# Substitutions in a minibinder against MraZ

The target is the transcriptional regulator MraZ from Nakamurella.

Target sequence: MDEKGRITLPAKFRDRTAGGVMLLRGQDRALFILTLAGFAKFAHNAIHADITDERQIGFQRYMLANAEDQHPDAQGRITIPAKMRDYAQLTKDIVLNGAGLRMEVWAADRWNQYQAAQEEAYATPARGVFDA

Starting binder: NLEEKLEELQFIDKILKFLFEIVLEFIFKLLEELEEIEEDDDDSEDVKEKEKKIKKIIEILFDILRKLFKAWHKVFIASEKVKKEMAEEKKQQ

Modelled complex:
């Protein structure tokens, strides 16, 4: 991420960004970058989700209400707004992960902590996580 | 009273969900139509003009959708505030 808060979208993802992308505050202090089709699917799933936990409902509505459109420049870059950089605690060292119609933006040290926690969970001899 | 206010907010929530269904259905249909146009690889001026109109309509629908999500979140916040006030009245400290 450069000093102006710009990130370069991977070329594979850029081909799907005609008309722009939607930038959301995601879970685990990650940011989500969605194509327009991906955002429509995300919104559809949110409206039809059978969620009874009011905290989860509130967070989901917060994500959708604070979504911001971004338009990649000629170099395939988007600017991450300062408030979203603060939410995700972004520094110049970031990780971009792609997953179908969605990309995630992580601070690099938070991503490393997340991966370490995942590896510890799977390395534990007790396997109750899948049985519980 | 607080119960009537909560019921009104819940009714508005149902209206917003109904509007979401309508807007999203149009968005999905138009996105599907764009995909079909791109697959046919037809370069006629009539097809290009239709494509431009569809893209413009999609932009308008997403703008409407974002406004509906903002309203939906506000209704949730107001509902939680009313629920908190009702709980405080019952406790009477």
């Amino acid at each position: 991420m450069d000093e102006k808060g710009r990130i370069t979208l991977p070329a594979k993802f850029r081909d799907r960004t005609a008309g722009g992308v939607m930038l959301l505050r995601g879970q685990d202090r990650a940011l989500f970058i969605l194509t327009l089709a991906g955002f429509a699917k995300f919104a559809h799933n949110a409206i039809h989700a059978d969620i009874t936990d009011e905290r989860q409902i509130g967070f989901q509505r917060y994500m959708l209400a604070n979504a911001e459109d971004q338009h990649p420049d000629a170099q395939g870059r988007i600017t991450i707004p300062a408030k979203m950089r603060d939410y995700a605690q972004l520094t110049k060292d970031i990780v971009l992960n792609g997953a179908g119609l969605r990309m995630e933006v992580w601070a690099a040290d938070r991503w490393n902590q997340y991966q370490a926690a995942q590896e510890e969970a799977y390395a534990t001899p007790a396997r109750g996580v899948f049985d519980a | 009273n607080l119960e009537e206010k909560l019921e009104e907010l819940q009714f508005i929530d149902k209206i917003l969900k109904f509007l979401f269904e309508i807007v999203l259905e149009f968005i999905f249909k138009l996105l599907e139509e764009l995909e079909e146009i791109e697959e046919d690889d037809d370069d006629s001026e009539d097809v290009k003009e239709k494509e431009k109109k569809i893209k413009k309509i999609i932009e308008i629908l997403f703008d409407i959708l974002r406004k509906l999500f903002k309203a939906w979140h506000k209704v949730f916040i107001a509902s939680e505030k009313v629920k908190k006030e009702m709980a405080e009245e019952k406790k009477q400290q």

Every structure and binding outcome here is a computed prediction, and none has been measured.

## Around the target's M22, R61 and H48

Trial 1. For this binder, R66->W is predicted to hinder binding. In the starting design, R66 on the binder's second helix rests against M22 in a target strand. The tryptophan variant cannot be placed reliably on the target, so there are no new contacts to compare. A rigid indole may fit poorly where a flexible, charged chain sits.

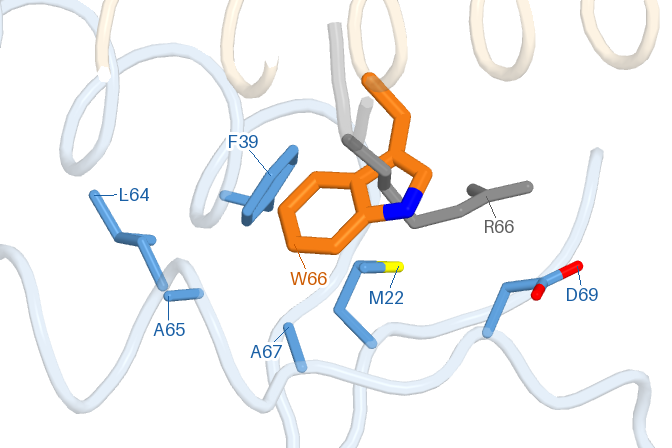
R66->W beside target M22, F39 and D69, with the old side chain gray, the new one orange and target residues blue. Each close-up shows one of several predicted models, with close polar atoms joined by dashes; the discussion ignores those that don't recur across predictions.

Trial 2. The F76->W variant's affinity is estimated to be higher than that of the starting design. F76, on the second helix, covers target I57, G58 and R61. Tryptophan keeps these contacts and reaches target E54, while binder K70 gains a hydrogen bond to the backbone of target A65. Glycine has no side chain, so G58 plausibly leaves room for the broader ring. This variant becomes the current lead.

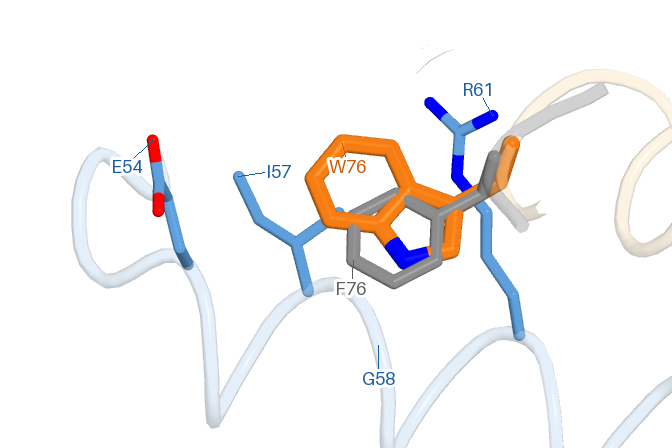
F76->W with target E54, I57, G58 and R61.

Trial 3. Put simply, E21->M makes the modelled binder stick to the target much less tightly. E21, on the first helix, forms a hydrogen bond with target H48. Methionine is a poor substitute in such a bond, which may explain the loss, although the variant gives no dependable complex to inspect. E21 stays.

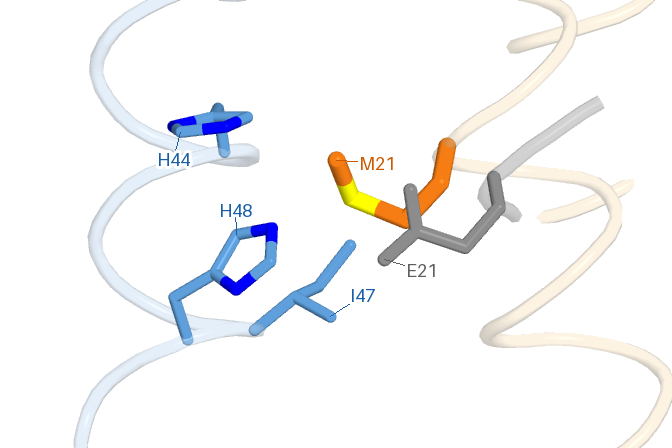
E21->M near target H44, I47 and H48.

Trial 4. The binder is changed by H73->E, with no net effect on predicted binding. H73, on the second helix, lies against target R61, Y62 and A65. Glutamate keeps only the contact with A65 and forms no salt bridge with R61. The histidine's wider contacts therefore seem to contribute little. The current lead is unchanged.

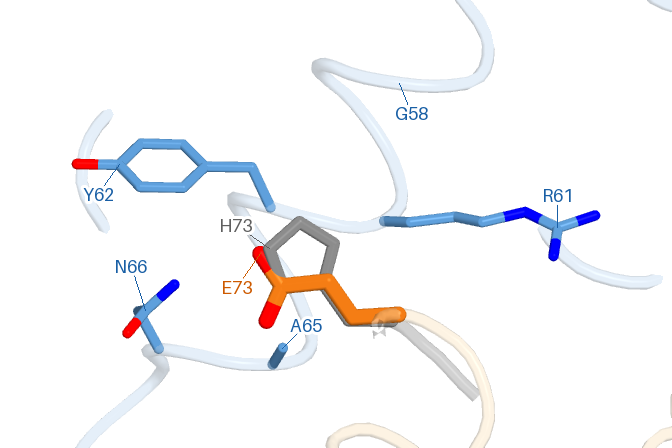
H73->E with target R61, Y62 and A65.

## Along the target helices from L36 to A65

Trial 5. For this binder, L31->M is expected to help binding greatly. L31, on the first helix, touches target A37. Methionine reaches target L36 as well, and binder F62 picks up a contact with target M22. The longer, unbranched chain may settle more easily into this nonpolar patch. M31 joins W76 in the current lead.

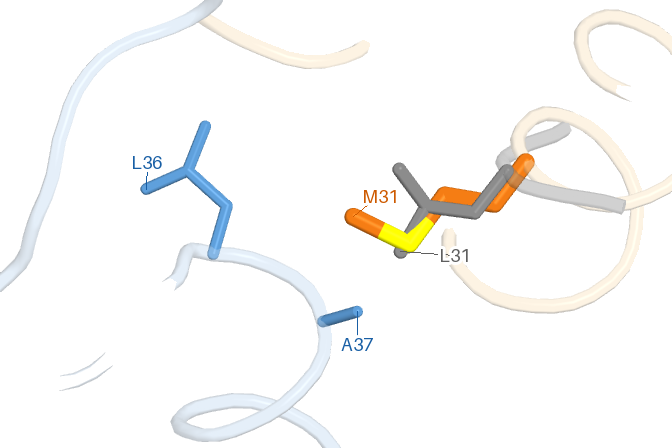
L31->M with target L36 and A37.

Trial 6. With W72->A and E80->Q together, affinity is estimated to be far below that of the current lead. On the second helix, W72 lies against target I47 and R61 and has a backbone hydrogen bond with R61, while E80 sits near the like-charged target E54. The variant has no well-defined binding position. Losing the large indole is the likelier cause, but the pair does not separate the effects. Neither substitution is kept.

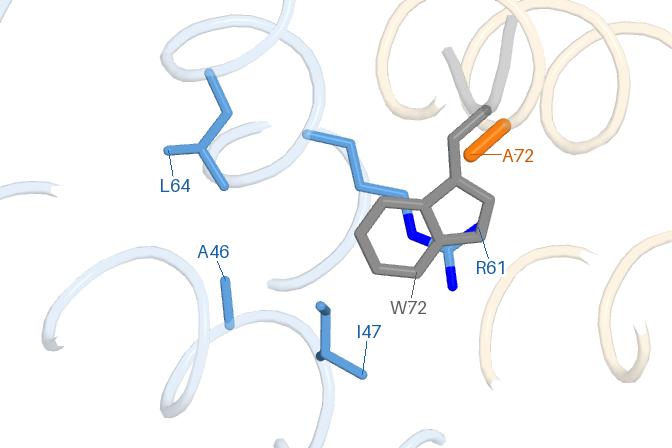
W72->A among target A46, I47, R61 and L64.

Trial 7. L65->V is predicted to make the binder stick much less tightly. L65, on the second helix, only grazes target F39 and A43, and the valine variant yields no trustworthy complex. Such light contact does not explain so large a loss. Valine is shorter and less favorable in helices, so it may disturb the binder's own structure. L65 stays.

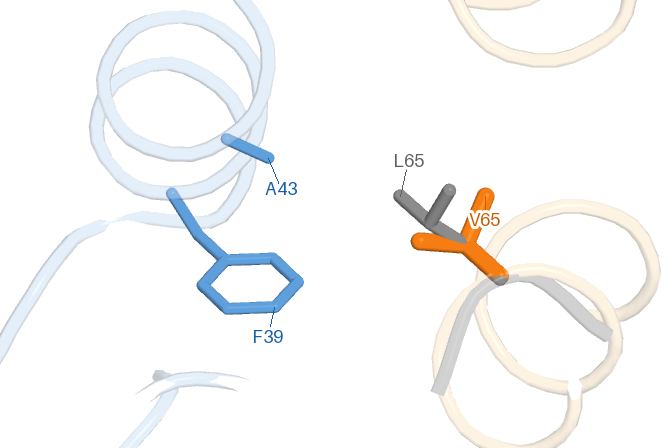
L65->V near target F39 and A43.

Trial 8. The binder is changed by E80->L, and its computed binding is essentially unaltered. Leucine removes the negative charge beside target E54 but only brushes that residue. Any repulsion from E80 appears to cost little, perhaps because water screens it. The current lead keeps E80.

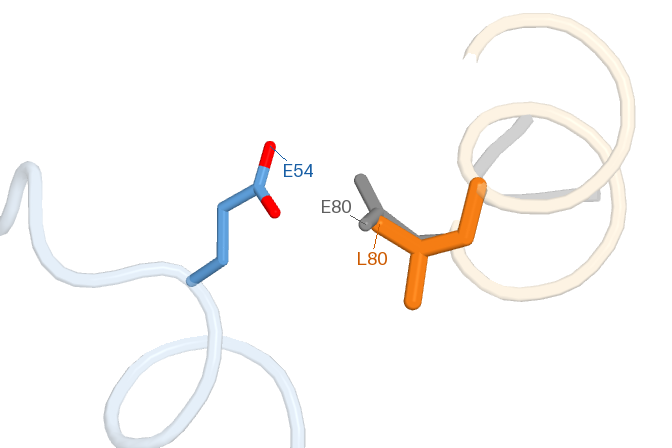
E80->L beside target E54.

Trial 9. For this binder, F20->L and H73->N together help predicted binding. On the first helix, L20 contacts target I47 as F20 does. N73 keeps the histidine's contacts with target R61 and A65 but gives up Y62. Binder K17 also ceases to sit close to the like-charged target R61. Smaller side chains may let the helices seat more comfortably, though neither substitution can be credited alone. Both enter the current lead.

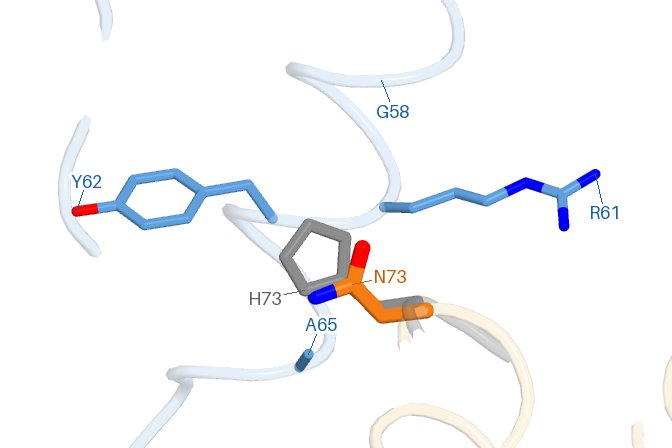
H73->N with target G58, R61, Y62 and A65.

Trial 10. The N73->L variant's affinity is estimated to be close to that of the current lead. Leucine retains the contacts with target R61 and A65 and restores the one with Y62. As in trial 4, touching Y62 seems to make little difference, and the position tolerates both polar and nonpolar side chains. N73 stays.

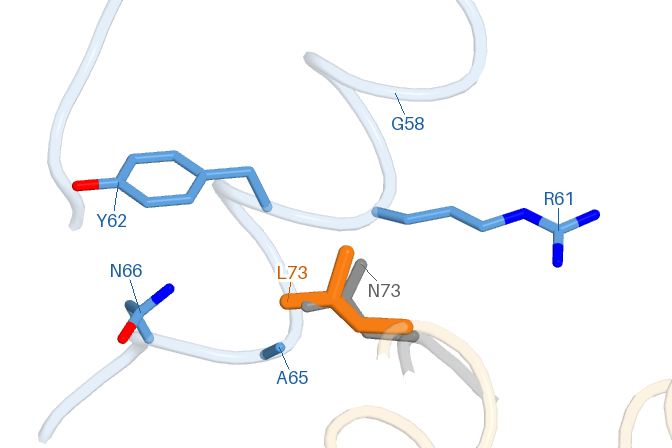
N73->L with target R61, Y62 and A65.

## The target's I47 and its surroundings

Trial 11. In the prediction, L65->F with E80->A makes the binder stick far less tightly. In the current lead, L65 rests on target F39. Phenylalanine extends to target A43 and I47, while A80 has no lasting contact with the target. Elsewhere, binder L20 loses target I47, and binder F62 and R66 both lose target M22. The ring may be crowding its neighbors out of place. The neutral result for E80->L points toward position 65 without proving it responsible. The pair is dropped.

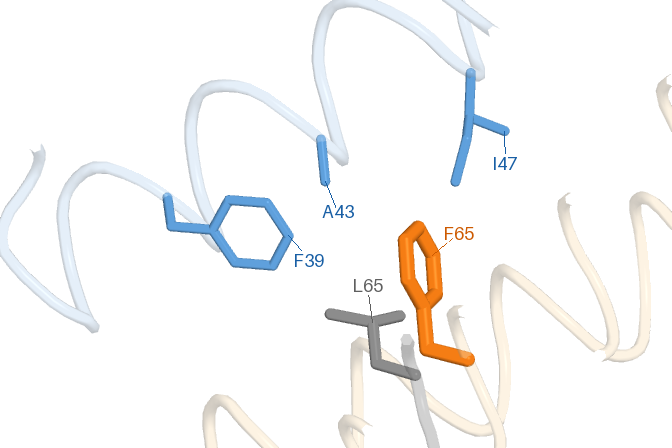
L65->F with target F39, A43 and I47.

Trial 12. The binder is changed by D13->A and K17->P, and a severe impairment of binding is predicted. Both sit on the first helix. Alanine gives up the salt bridge from D13 to target R61, and proline barely reaches target I47, against which K17 lies. On the second helix, K70, N73 and W76 lose their contacts with the target's A65 backbone, R61 and I57, respectively. The missing charge pair, a helix distorted by proline, or both could be responsible. D13 and K17 stay.

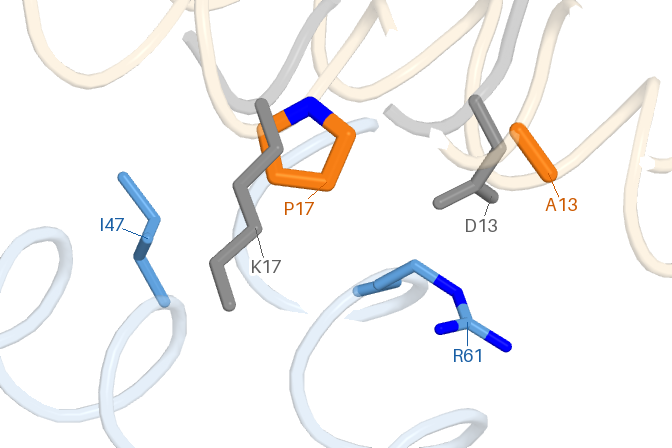
D13->A and K17->P with target I47 and R61.

Trial 13. For this binder, F69->G is computed to hinder binding. F69, on the second helix, fills a hydrophobic site made of target F39, A43, I47 and L64. Glycine makes only faint contact with target L64 and A65. It probably leaves the site unfilled and may also loosen the helix. The current lead stands.

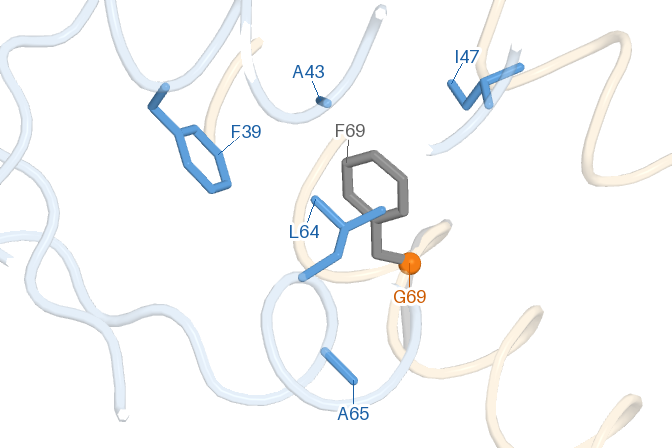
F69->G among target F39, A43, I47, L64 and A65.

Trial 14. The variant carrying E21->R and F62->W has an estimated affinity far below that of the current lead. Binder E21 lies against target H48, and F62, on the second helix, nestles among target M22, L36, F39 and A40. No reliable bound arrangement emerges for the variant. Arginine may be ill suited to H48, or tryptophan too large for the F62 site, and this trial cannot tell which. Both are discarded.

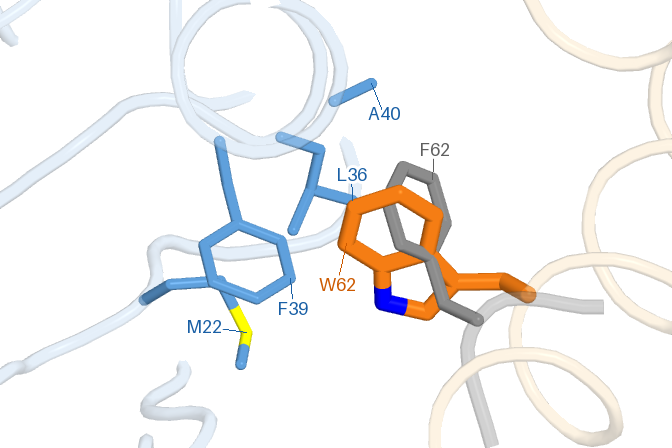
F62->W with target M22, L36, F39 and A40.

Trial 15. E21->N leaves the modelled binder sticking about as tightly as before. In the current lead, E21 touches target H48 without the hydrogen bond seen earlier, and asparagine forms one. A negative charge is apparently unnecessary here. Taken with the methionine result, this suggests a preference for a polar group able to pair with histidine. E21 is retained.

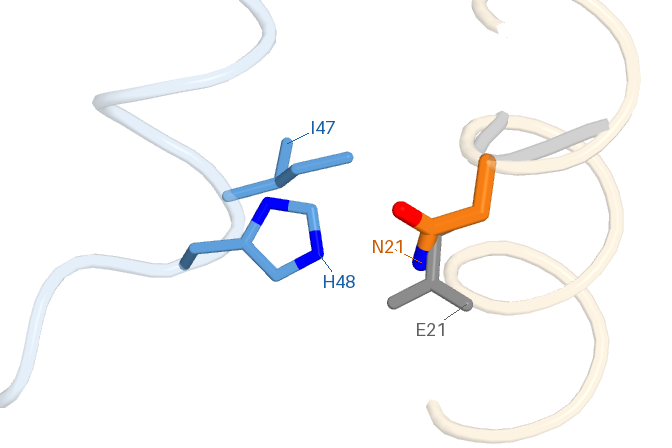
E21->N near target I47 and H48.

## The target face from L36 to L64

Trial 16. The binder is changed by F69->W. What follows in the prediction is a large impairment of binding. Tryptophan keeps target A43, I47 and L64, adds A46 and A65, and forms a hydrogen bond to the backbone of R61, but it loses F39. Binder F62 also loses target M22, and binder K70 loses its hydrogen bond to the target's A65 backbone. The larger ring seems to gain its contacts at the expense of the surrounding fit. F69 stays.

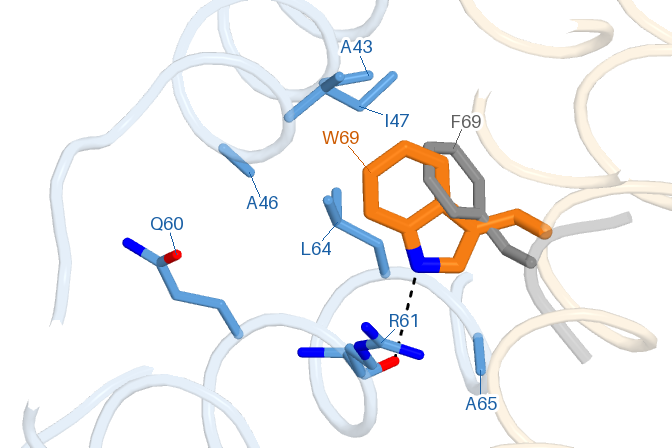
F69->W with target A43, A46, I47, R61, L64 and A65.

Trial 17. For this binder, M31->F is predicted to be binding-neutral. Phenylalanine touches target L36 and A37 just as methionine does, although binder F62 loses target M22 and A40. Reaching L36, which both residues do and the original leucine does not, may matter more than side-chain shape. The current lead keeps M31.

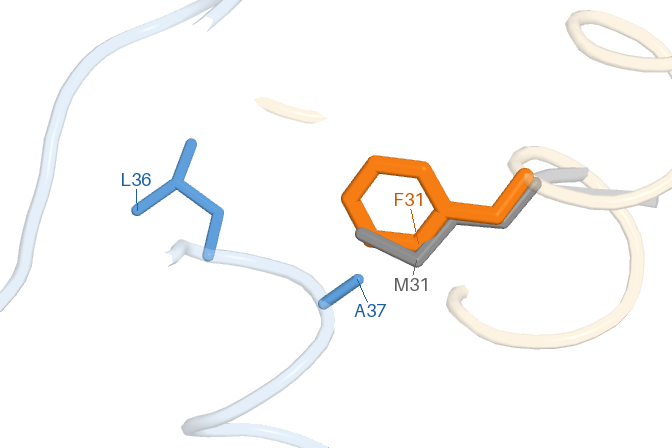
M31->F with target L36 and A37.

Trial 18. The L24->F variant's estimated affinity is similar to that of the current lead. L24, on the first helix, lies against target A40, A43 and H44. Phenylalanine adds target I47, and binder K17 gains a hydrogen bond to that residue's backbone. However, binder L20 loses I47 and binder F62 loses target M22. The gains and losses plausibly cancel, and L24 stays.

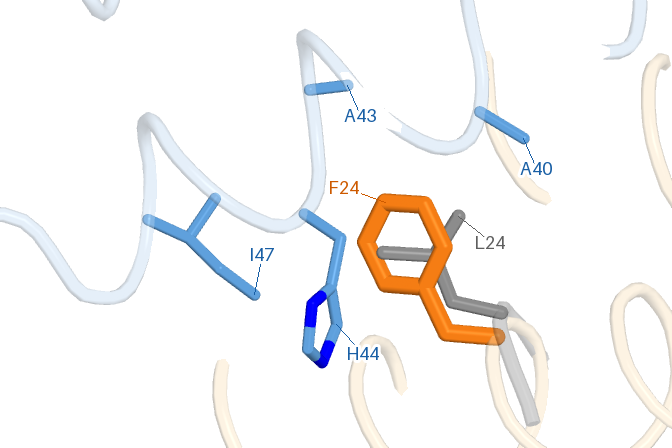
L24->F with target A40, A43, H44 and I47.

Trial 19. Put simply, F69->Y is expected to make the binder stick far less tightly. F69 sits among target F39, A43, I47 and L64, whereas the tyrosine variant cannot be positioned with any certainty. The added hydroxyl may be too bulky or too polar for this site. With the glycine and tryptophan results, this suggests a close fit around phenylalanine, which is kept.

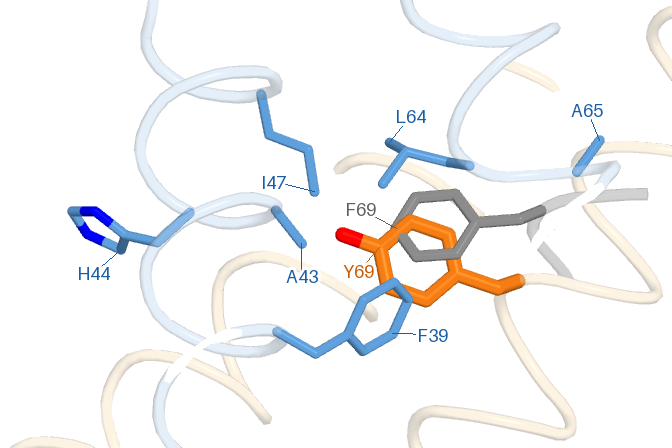
F69->Y among target F39, A43, I47 and L64.

## The interface as a whole

The best design is the lead from trial 9, carrying F20->L, L31->M, H73->N and F76->W. Its complex is modelled with confidence, and it is predicted to bind far better than the starting design.

Final binder: NLEEKLEELQFIDKILKFLLEIVLEFIFKLMEELEEIEEDDDDSEDVKEKEKKIKKIIEILFDILRKLFKAWNKVWIASEKVKKEMAEEKKQQ

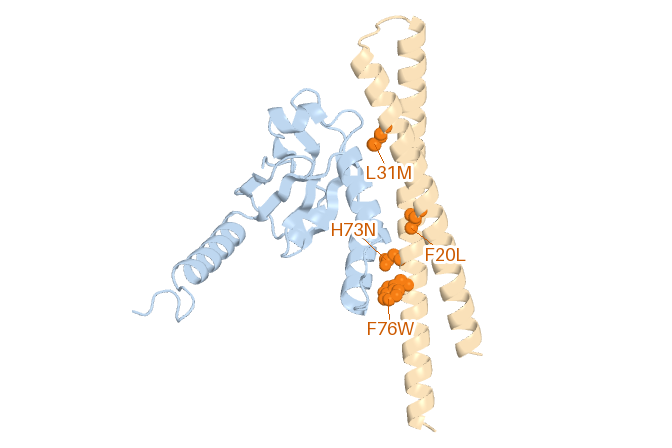
The final complex, with the target pale blue, the binder pale orange and side chains that differ from the start as orange spheres.

The predictions favor a closely fitted hydrophobic center, with binder F69 against target F39, A43, I47 and L64, and leucine at binder position 65 beside it. On either side, longer reach pays off: methionine or phenylalanine at binder position 31 for target L36 and A37, and tryptophan at 76 over target G58 and its neighbors. Binder L20, L24, F28, F62 and W72 complete the nonpolar surface. Of these, only position 24 is varied alone, and it accepts phenylalanine too.

Among the polar positions, the predictions favor glutamate or asparagine at binder position 21, facing target H48. They also favor arginine over tryptophan at binder position 66, which touches target M22 and forms a salt bridge with target D69 in the final model. Salt bridges from binder D13 to target R61 and from binder K83 to target E54 are present but untested in isolation. Binder positions 73 and 80 appear tolerant.

The models argue against glycine, tyrosine or tryptophan at binder position 69, valine at 65 and methionine at 21. Removing W72, enlarging F62 or L65, and placing proline in the first helix also call for caution, though that evidence comes from paired substitutions. Extra contacts alone do not improve predicted binding, especially when a larger side chain displaces its neighbors.